The target was the DUF3253 domain-containing protein from Lecanoromycetidae.

Target sequence: MAREATIHREILITHLDRLLSARAYPKTICPSEVPRALTVTELKTLGVSDWRDLMPEVREMIWDLRQRGQVDILQKGSLVPDDVDLTDIKGPIRARKIPC

Starting nanobody, numbered sequentially along the chain: QVQLQESGGGLVQAGGSLRLSCAASGSNFSKSLVGWYRQAPGKEREFVAAINRFGRANYADSVKGRFTISRDNAKNTVYLQMNSLKPEDTAVYYCAVPGPRLYGEEYWGQGTQVTVSS

Co-folded model of the target and the binder:
Amino acid sequence: MAREATIHREILITHLDRLLSARAYPKTICPSEVPRALTVTELKTLGVSDWRDLMPEVREMIWDLRQRGQVDILQKGSLVPDDVDLTDIKGPIRARKIPC
Amino acid sequence: QVQLQESGGGLVQAGGSLRLSCAASGSNFSKSLVGWYRQAPGKEREFVAAINRFGRANYADSVKGRFTISRDNAKNTVYLQMNSLKPEDTAVYYCAVPGPRLYGEEYWGQGTQVTVSS
């Protein structure tokens, strides 16, 4: 349980970090790029058959990173306001890494 | 290497206020994301607030509206104003500068104790 959750997080963090870091600021990624980047072996390791099943976890990771100030979240080219929470957001989002 | 020093902790009554300072030496702090984290005994360290290089602030839900993070780049210092303090805010408070990786290495101060009595 705890080990499985840690493995999920490490695999997803590795892809998320690579994708965000490769996309030059101020360009964005679609969150679905993260689980779509998993290999067949990684999907089997995570015990999922469909990358879509990982989308809720990926969205929560991106939101946590936004709360930590590491990532911007955008809709229709504009920053999502700070008072809008993950549970309130409607429609597609984009994410980008804030330069260190 | 960034060297960080927290100050301003102490004992305060519930409902009171404290202002924490995080001063950096030996490097340029003005373009860094700076965060405040806290750790209560027996609990994992948790995020409190951060201010990025553009001056935008982010807060944990538990402190929104009560805590304010700010930076003074001329003094190479970041502040955490803590108002309406609750016993649940009791913890050691750390400032940190994250490394280049997401959730990667962070450079931490030694921490300052905040104790909120009821």

All structures and binding outcomes here were predicted by computer rather than measured.

## Variant 1: Y59Q

The binder was altered by Y59Q, at a CDR2 tyrosine that only grazed target Q67. Its predicted grip stayed about as it was, and the starting design remained the running best. Glutamine grazed the same residue, and binder Y103 gained a backbone hydrogen bond to target Q70. Position 59 seemed too peripheral to matter much.

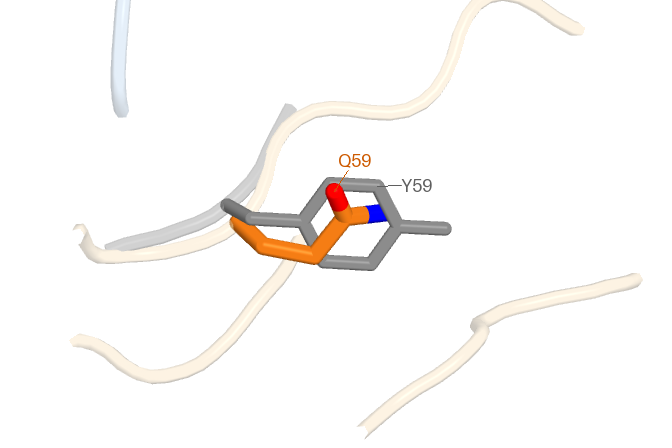
Y59Q, with the old side chain gray and the new one orange; target residues, blue in other close-ups, are too distant to appear. The close-ups each come from a single predicted structure, whose polar contacts are dashed; a bond that most other predictions lack is treated as absent in the text.

## Variant 2: R56F+G99L

Binder R56 in CDR2 formed a salt bridge with target D72, while G99 in CDR3 brushed target C100. Predicted binding after R56F+G99L: reduced. The variant could not be placed reliably on the target. Losing the charge pair or stiffening the loop at the glycine could each have been responsible.

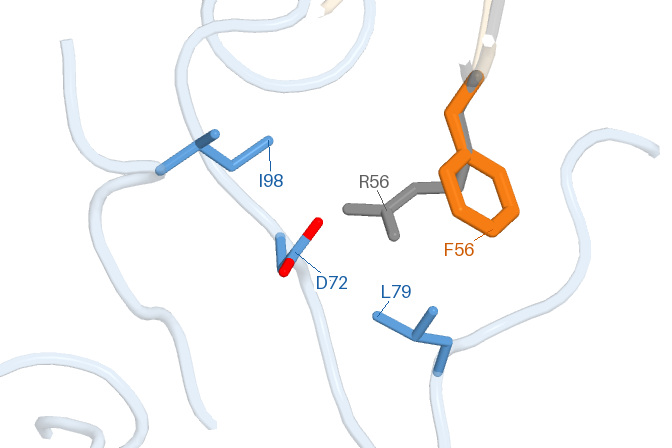
R56F laid onto the earlier pose, with target D72, L79 and I98.

## Variant 3: L33P+A50V

Binder L33 in CDR1 rested against target G69 and Q70, and A50 in CDR2 just reached target R68. With L33P+A50V, the target was predicted to be held far more tightly, and this became the running best.

P33 kept the contact with target G69, and V50 packed against target R68. Binder K31, R53 and P98 gained packing with target C100, I98 and Q70, respectively, although binder F47 left target R68 and binder P100 lost its backbone hydrogen bond to target K97. Proline may have steadied CDR1, but this variant alone could not separate the two changes.

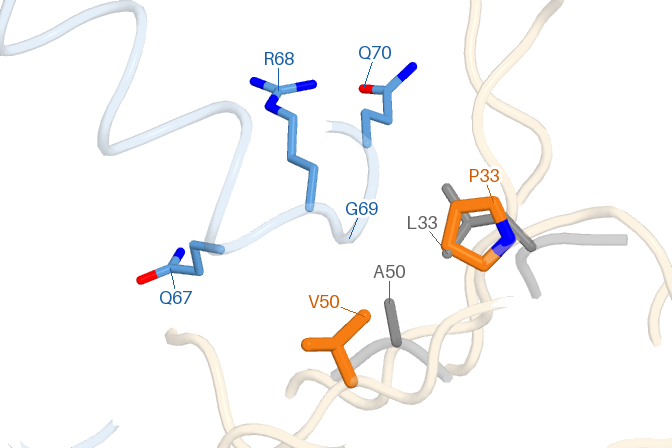
L33P+A50V, with target Q67, R68, G69 and Q70.

## Variant 4: N58D+R101N

The binder was altered by N58D+R101N. In CDR2, N58 had lightly touched target R66 and D82; in CDR3, R101 had skimmed target I13, T14 and D17. The modelled grip loosened.

The binder shifted, leaving D58 without a stable partner and N101 with a backbone hydrogen bond to target Q70. Both changes made the binder more negative, which may have been unfavorable near the target's aspartates.

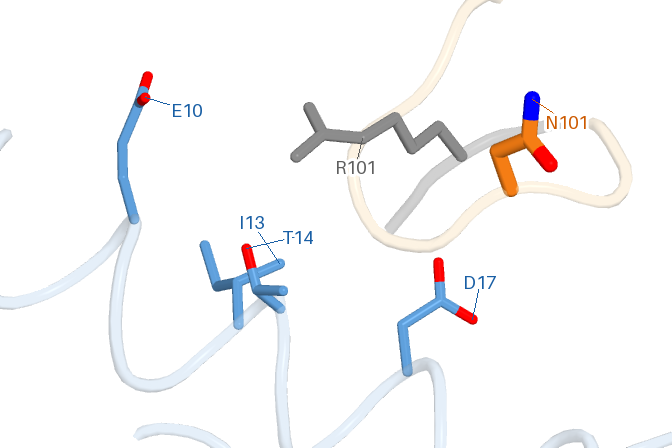
R101N, with target E10, I13, T14 and D17.

## Variant 5: K31R+A57T

Binder K31 in CDR1 lay against target C100, and A57 in CDR2 grazed target D82. Computed binding after K31R+A57T: essentially unchanged, so neither change was kept. The new residues made the same contacts as the old, suggesting some tolerance for modest substitutions here.

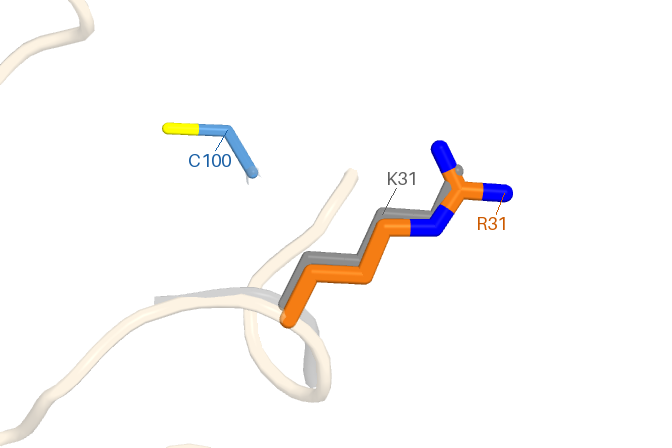
K31R, with target C100.

## Variant 6: G99F+L102V

In the binder's CDR3, G99 had no lasting contact, whereas L102 packed against target D17, L65 and Q70. With G99F+L102V, the target was expected to be held far more weakly. No dependable binding arrangement emerged. Valine may have lacked leucine's reach, or phenylalanine may have distorted the loop.

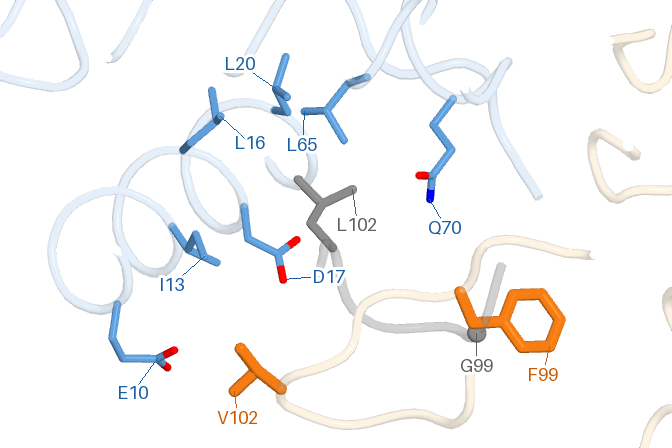
G99F+L102V laid onto the earlier pose, with target residues including L16, D17, L65 and Q70.

## Variant 7: F54Y

The binder was altered by F54Y, at a CDR2 ring that sat against target Y25, I98 and P99. Its predicted grip loosened sharply. Of those partners, tyrosine retained only I98. The added hydroxyl probably fitted poorly in this largely nonpolar patch, through either its bulk or the cost of shedding water.

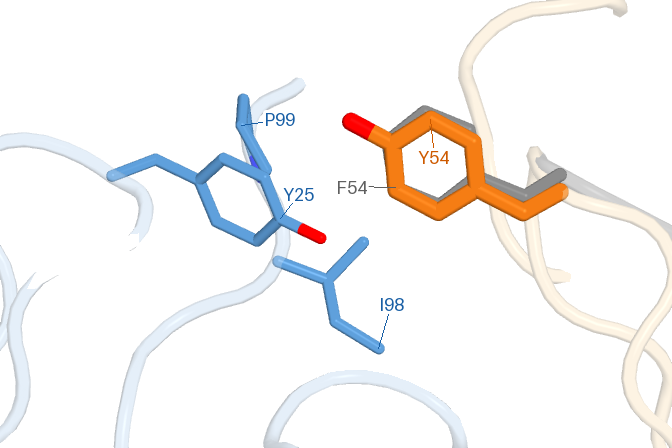
F54Y, with target Y25, I98 and P99.

## Variant 8: R56I

Binder R56 paired with target D72 and leaned on target L79, though it also lay near the like charge of target R96. Predicted binding after R56I: reduced.

The pose moved, with I56 lying against target D82 and binder R53 taking over the salt bridge to target D72. A short, branched, neutral side chain apparently could not replace arginine's combination of reach and charge.

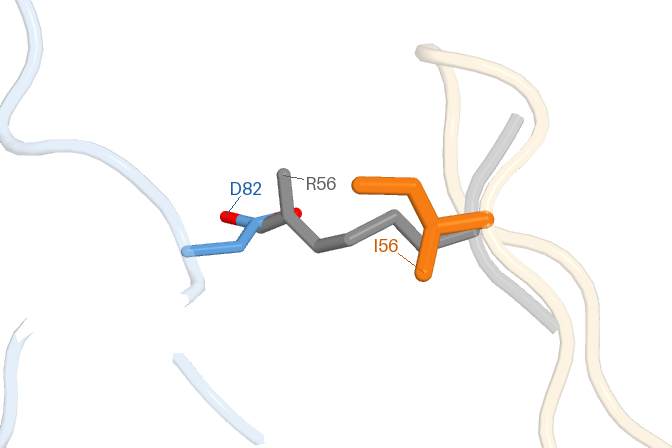
R56I, with the old binder laid onto the new pose beside target D82.

## Variant 9: V50A

V50A restored the starting alanine in CDR2, where valine had packed against target R68. The target was predicted to be held more tightly, and the variant became the running best.

Alanine still contacted target R68. Binder N58 gained packing with target Q67, while binder Y103 lost its contact with target R68. The smaller residue may have let CDR2 settle more comfortably. Only L33P now distinguished the design from the start, so the gain in variant 3 could be credited to the proline.

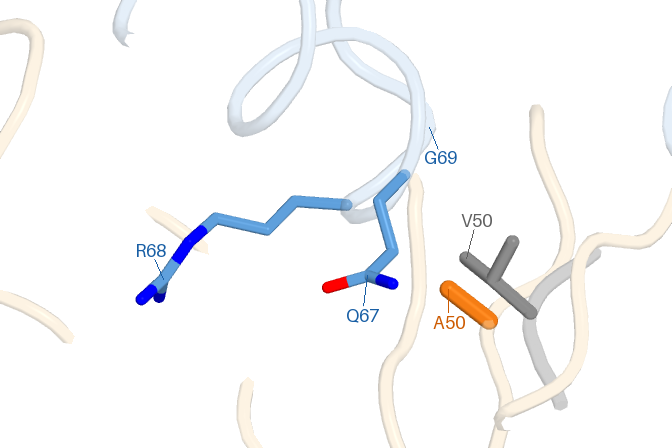
V50A, with target Q67, R68 and G69.

## Variant 10: P100V

The binder was altered by P100V, at a CDR3 proline that then had no persistent target contact. Its computed grip loosened. Valine found no partner either, while binder L102 exchanged target L16 for L20 and Q70. These contacts did not explain the decline; proline may have helped to shape the loop.

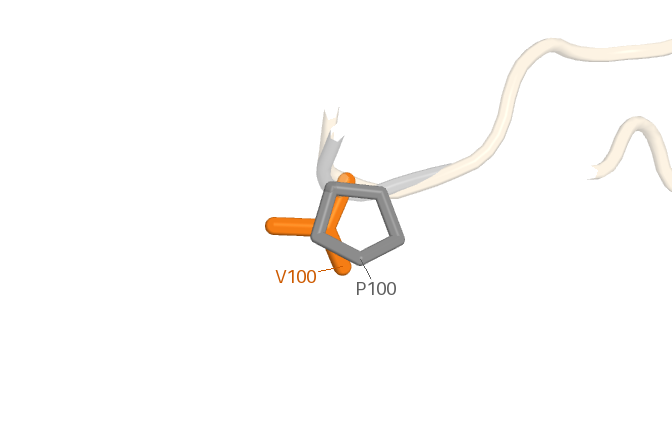
P100V, with no target residue near enough to draw.

## Variant 11: F54I+R56I

In the binder's CDR2, F54 rested on target Y25 and I98, and R56 on target L79. Modelled binding after F54I+R56I: greatly reduced. The binder's placement was too uncertain to assign contacts. R56I had already been unfavorable alone, and losing the flat ring at 54 may have added to the cost.

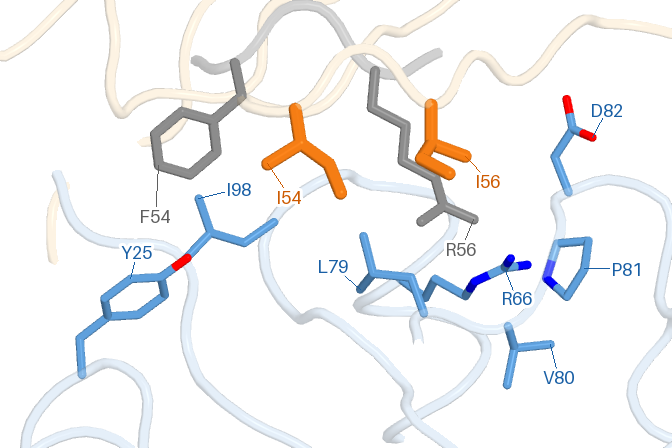
F54I+R56I, with target residues including Y25, L79, D82 and I98.

## Variant 12: P98I+L102K

In CDR3, binder P98 touched target Q70, and L102 nestled against target L16, D17 and L65. With P98I+L102K, the target was expected to be held much more weakly. No reliable pose was found. Placing lysine's charge beside the target's leucines may have been costly, as may removing proline's constraint on the loop.

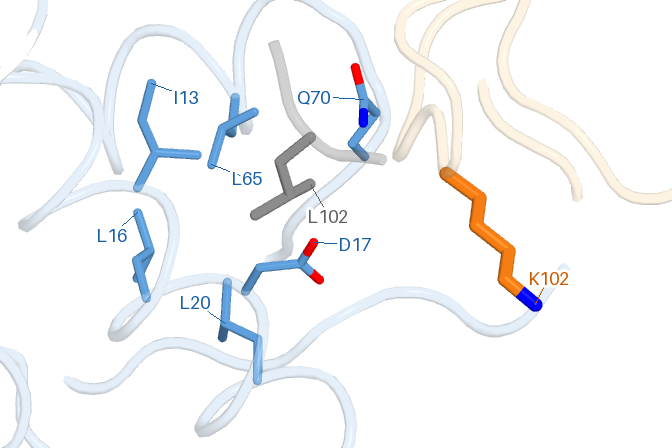
L102K laid onto the earlier pose, with target residues including L16, D17, L20 and L65.

## Variant 13: R56Y

The binder was altered by R56Y, replacing the CDR2 arginine that lay along target L79. Its predicted grip became far looser.

Y56 met target D82 and D83 in a shifted pose, and binder F47 and A50 lost their packing with target Q67 and R68. A large neutral ring seemed a poor substitute for a flexible, positive side chain in this acidic neighborhood.

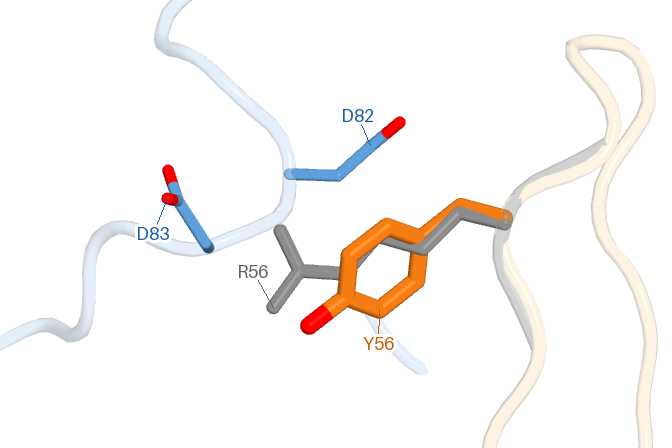
R56Y, with the old binder laid onto the new pose beside target D82 and D83.

## Variant 14: R56D

R56D reversed the charge of the same binder arginine, which had rested on target L79. Computed binding after the change: greatly reduced. The pose shifted again, the packing of binder F47 and A50 was lost, and D56 ended up near target D82. Repulsion between the aspartates probably compounded the loss of arginine.

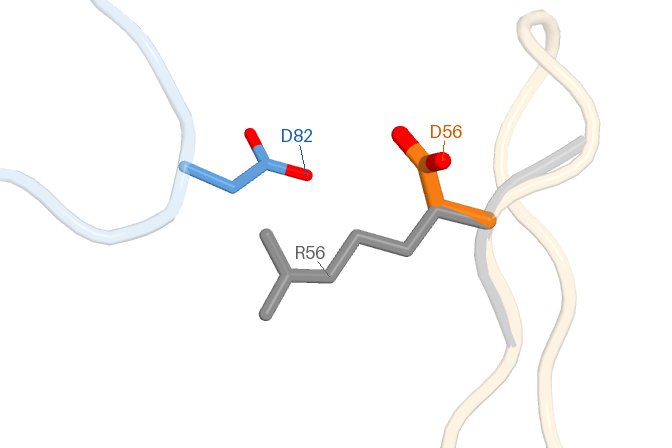
R56D, with the old binder laid onto the new pose near target D82.

## Variant 15: L102P

Binder L102 in CDR3 contacted target L16, D17 and L65. With L102P, the target was predicted to be held more weakly.

Proline kept target D17 and L65 but no longer reached L16. Binder R101 gained a hydrogen bond to target T14 and a salt bridge with target D17, which apparently did not offset the lost nonpolar packing or the backbone restriction.

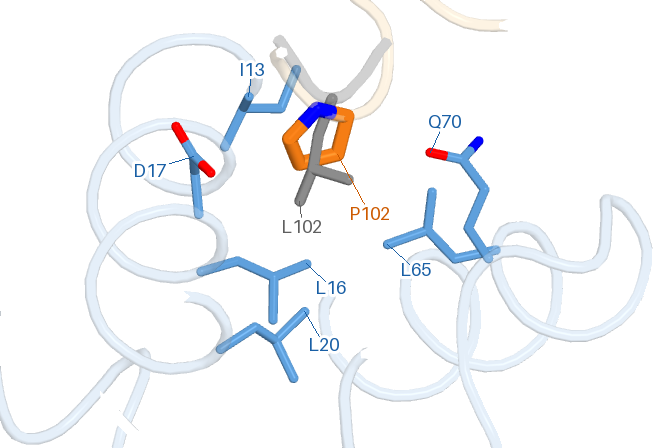
L102P, with target residues including L16, D17 and L65.

## Variant 16: S32R

The binder was altered by S32R, at a CDR1 serine with no stable contact on the target. Its modelled grip tightened, making this the running best.

Arginine had no stable partner either, but binder P100 regained its backbone hydrogen bond to target K97, and binder L102 added packing with target L20. The benefit may have been indirect, through loop shape or overall charge, since no contact at position 32 explained it.

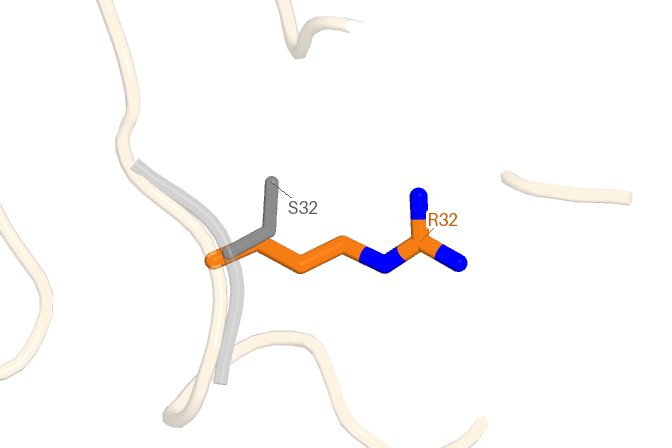
S32R, with no target residue close enough to show.

## Variant 17: N52P+L102Y

Binder N52 in CDR2 lay against target G69 and I98. In CDR3, L102 packed among target L16, D17, L20, L65 and Q70, with a backbone hydrogen bond to D17. Predicted binding after N52P+L102Y: greatly reduced, so the running best stood. No trustworthy pose emerged. Tyrosine may have been too bulky for the leucine's site, or proline may have bent CDR2 unfavorably.

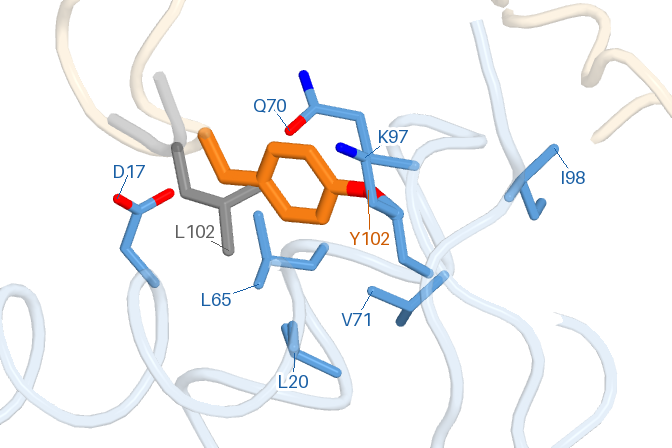
L102Y, with target residues including D17, L20, L65 and Q70.

## The final design

The overall best was variant 16, which carried S32R+L33P and was predicted to bind far better than the start, with a confidently modelled interface.

Final sequence: QVQLQESGGGLVQAGGSLRLSCAASGSNFSKRPVGWYRQAPGKEREFVAAINRFGRANYADSVKGRFTISRDNAKNTVYLQMNSLKPEDTAVYYCAVPGPRLYGEEYWGQGTQVTVSS

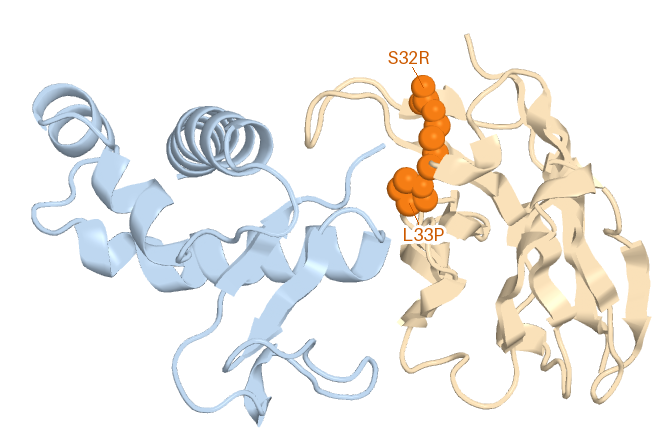
The final complex, with the target pale blue, the binder pale orange and the side chains changed by S32R+L33P as orange spheres.

## What the target wanted

The predictions favored a CDR3 that covered the target's helices. Binder L102 supplied a nonpolar side chain for target L16, L20 and L65. Every variant replacing it fared worse, although only proline was tested alone. Binder Y103 packed against target R9, I13 and L65 and hydrogen-bonded to target D64 and the backbone of target M61, while binder E106 paired with target R68; neither position was varied.

In CDR2, the predictions favored phenylalanine at 54 against target Y25 and I98, and a long, positive arginine at 56 to reach target D72 and L79. Small alanine was preferred to valine at 50. In CDR1, proline at 33, against target G69, brought the largest predicted gain, and arginine at 32 helped without a steady contact of its own.

The predictions argued against adding a hydroxyl to binder F54, putting neutral or acidic residues at 56, making 58 and 101 more negative together, and exchanging P100 for valine. Positions 32 and 100 suggested that even a residue with little direct contact could influence predicted binding.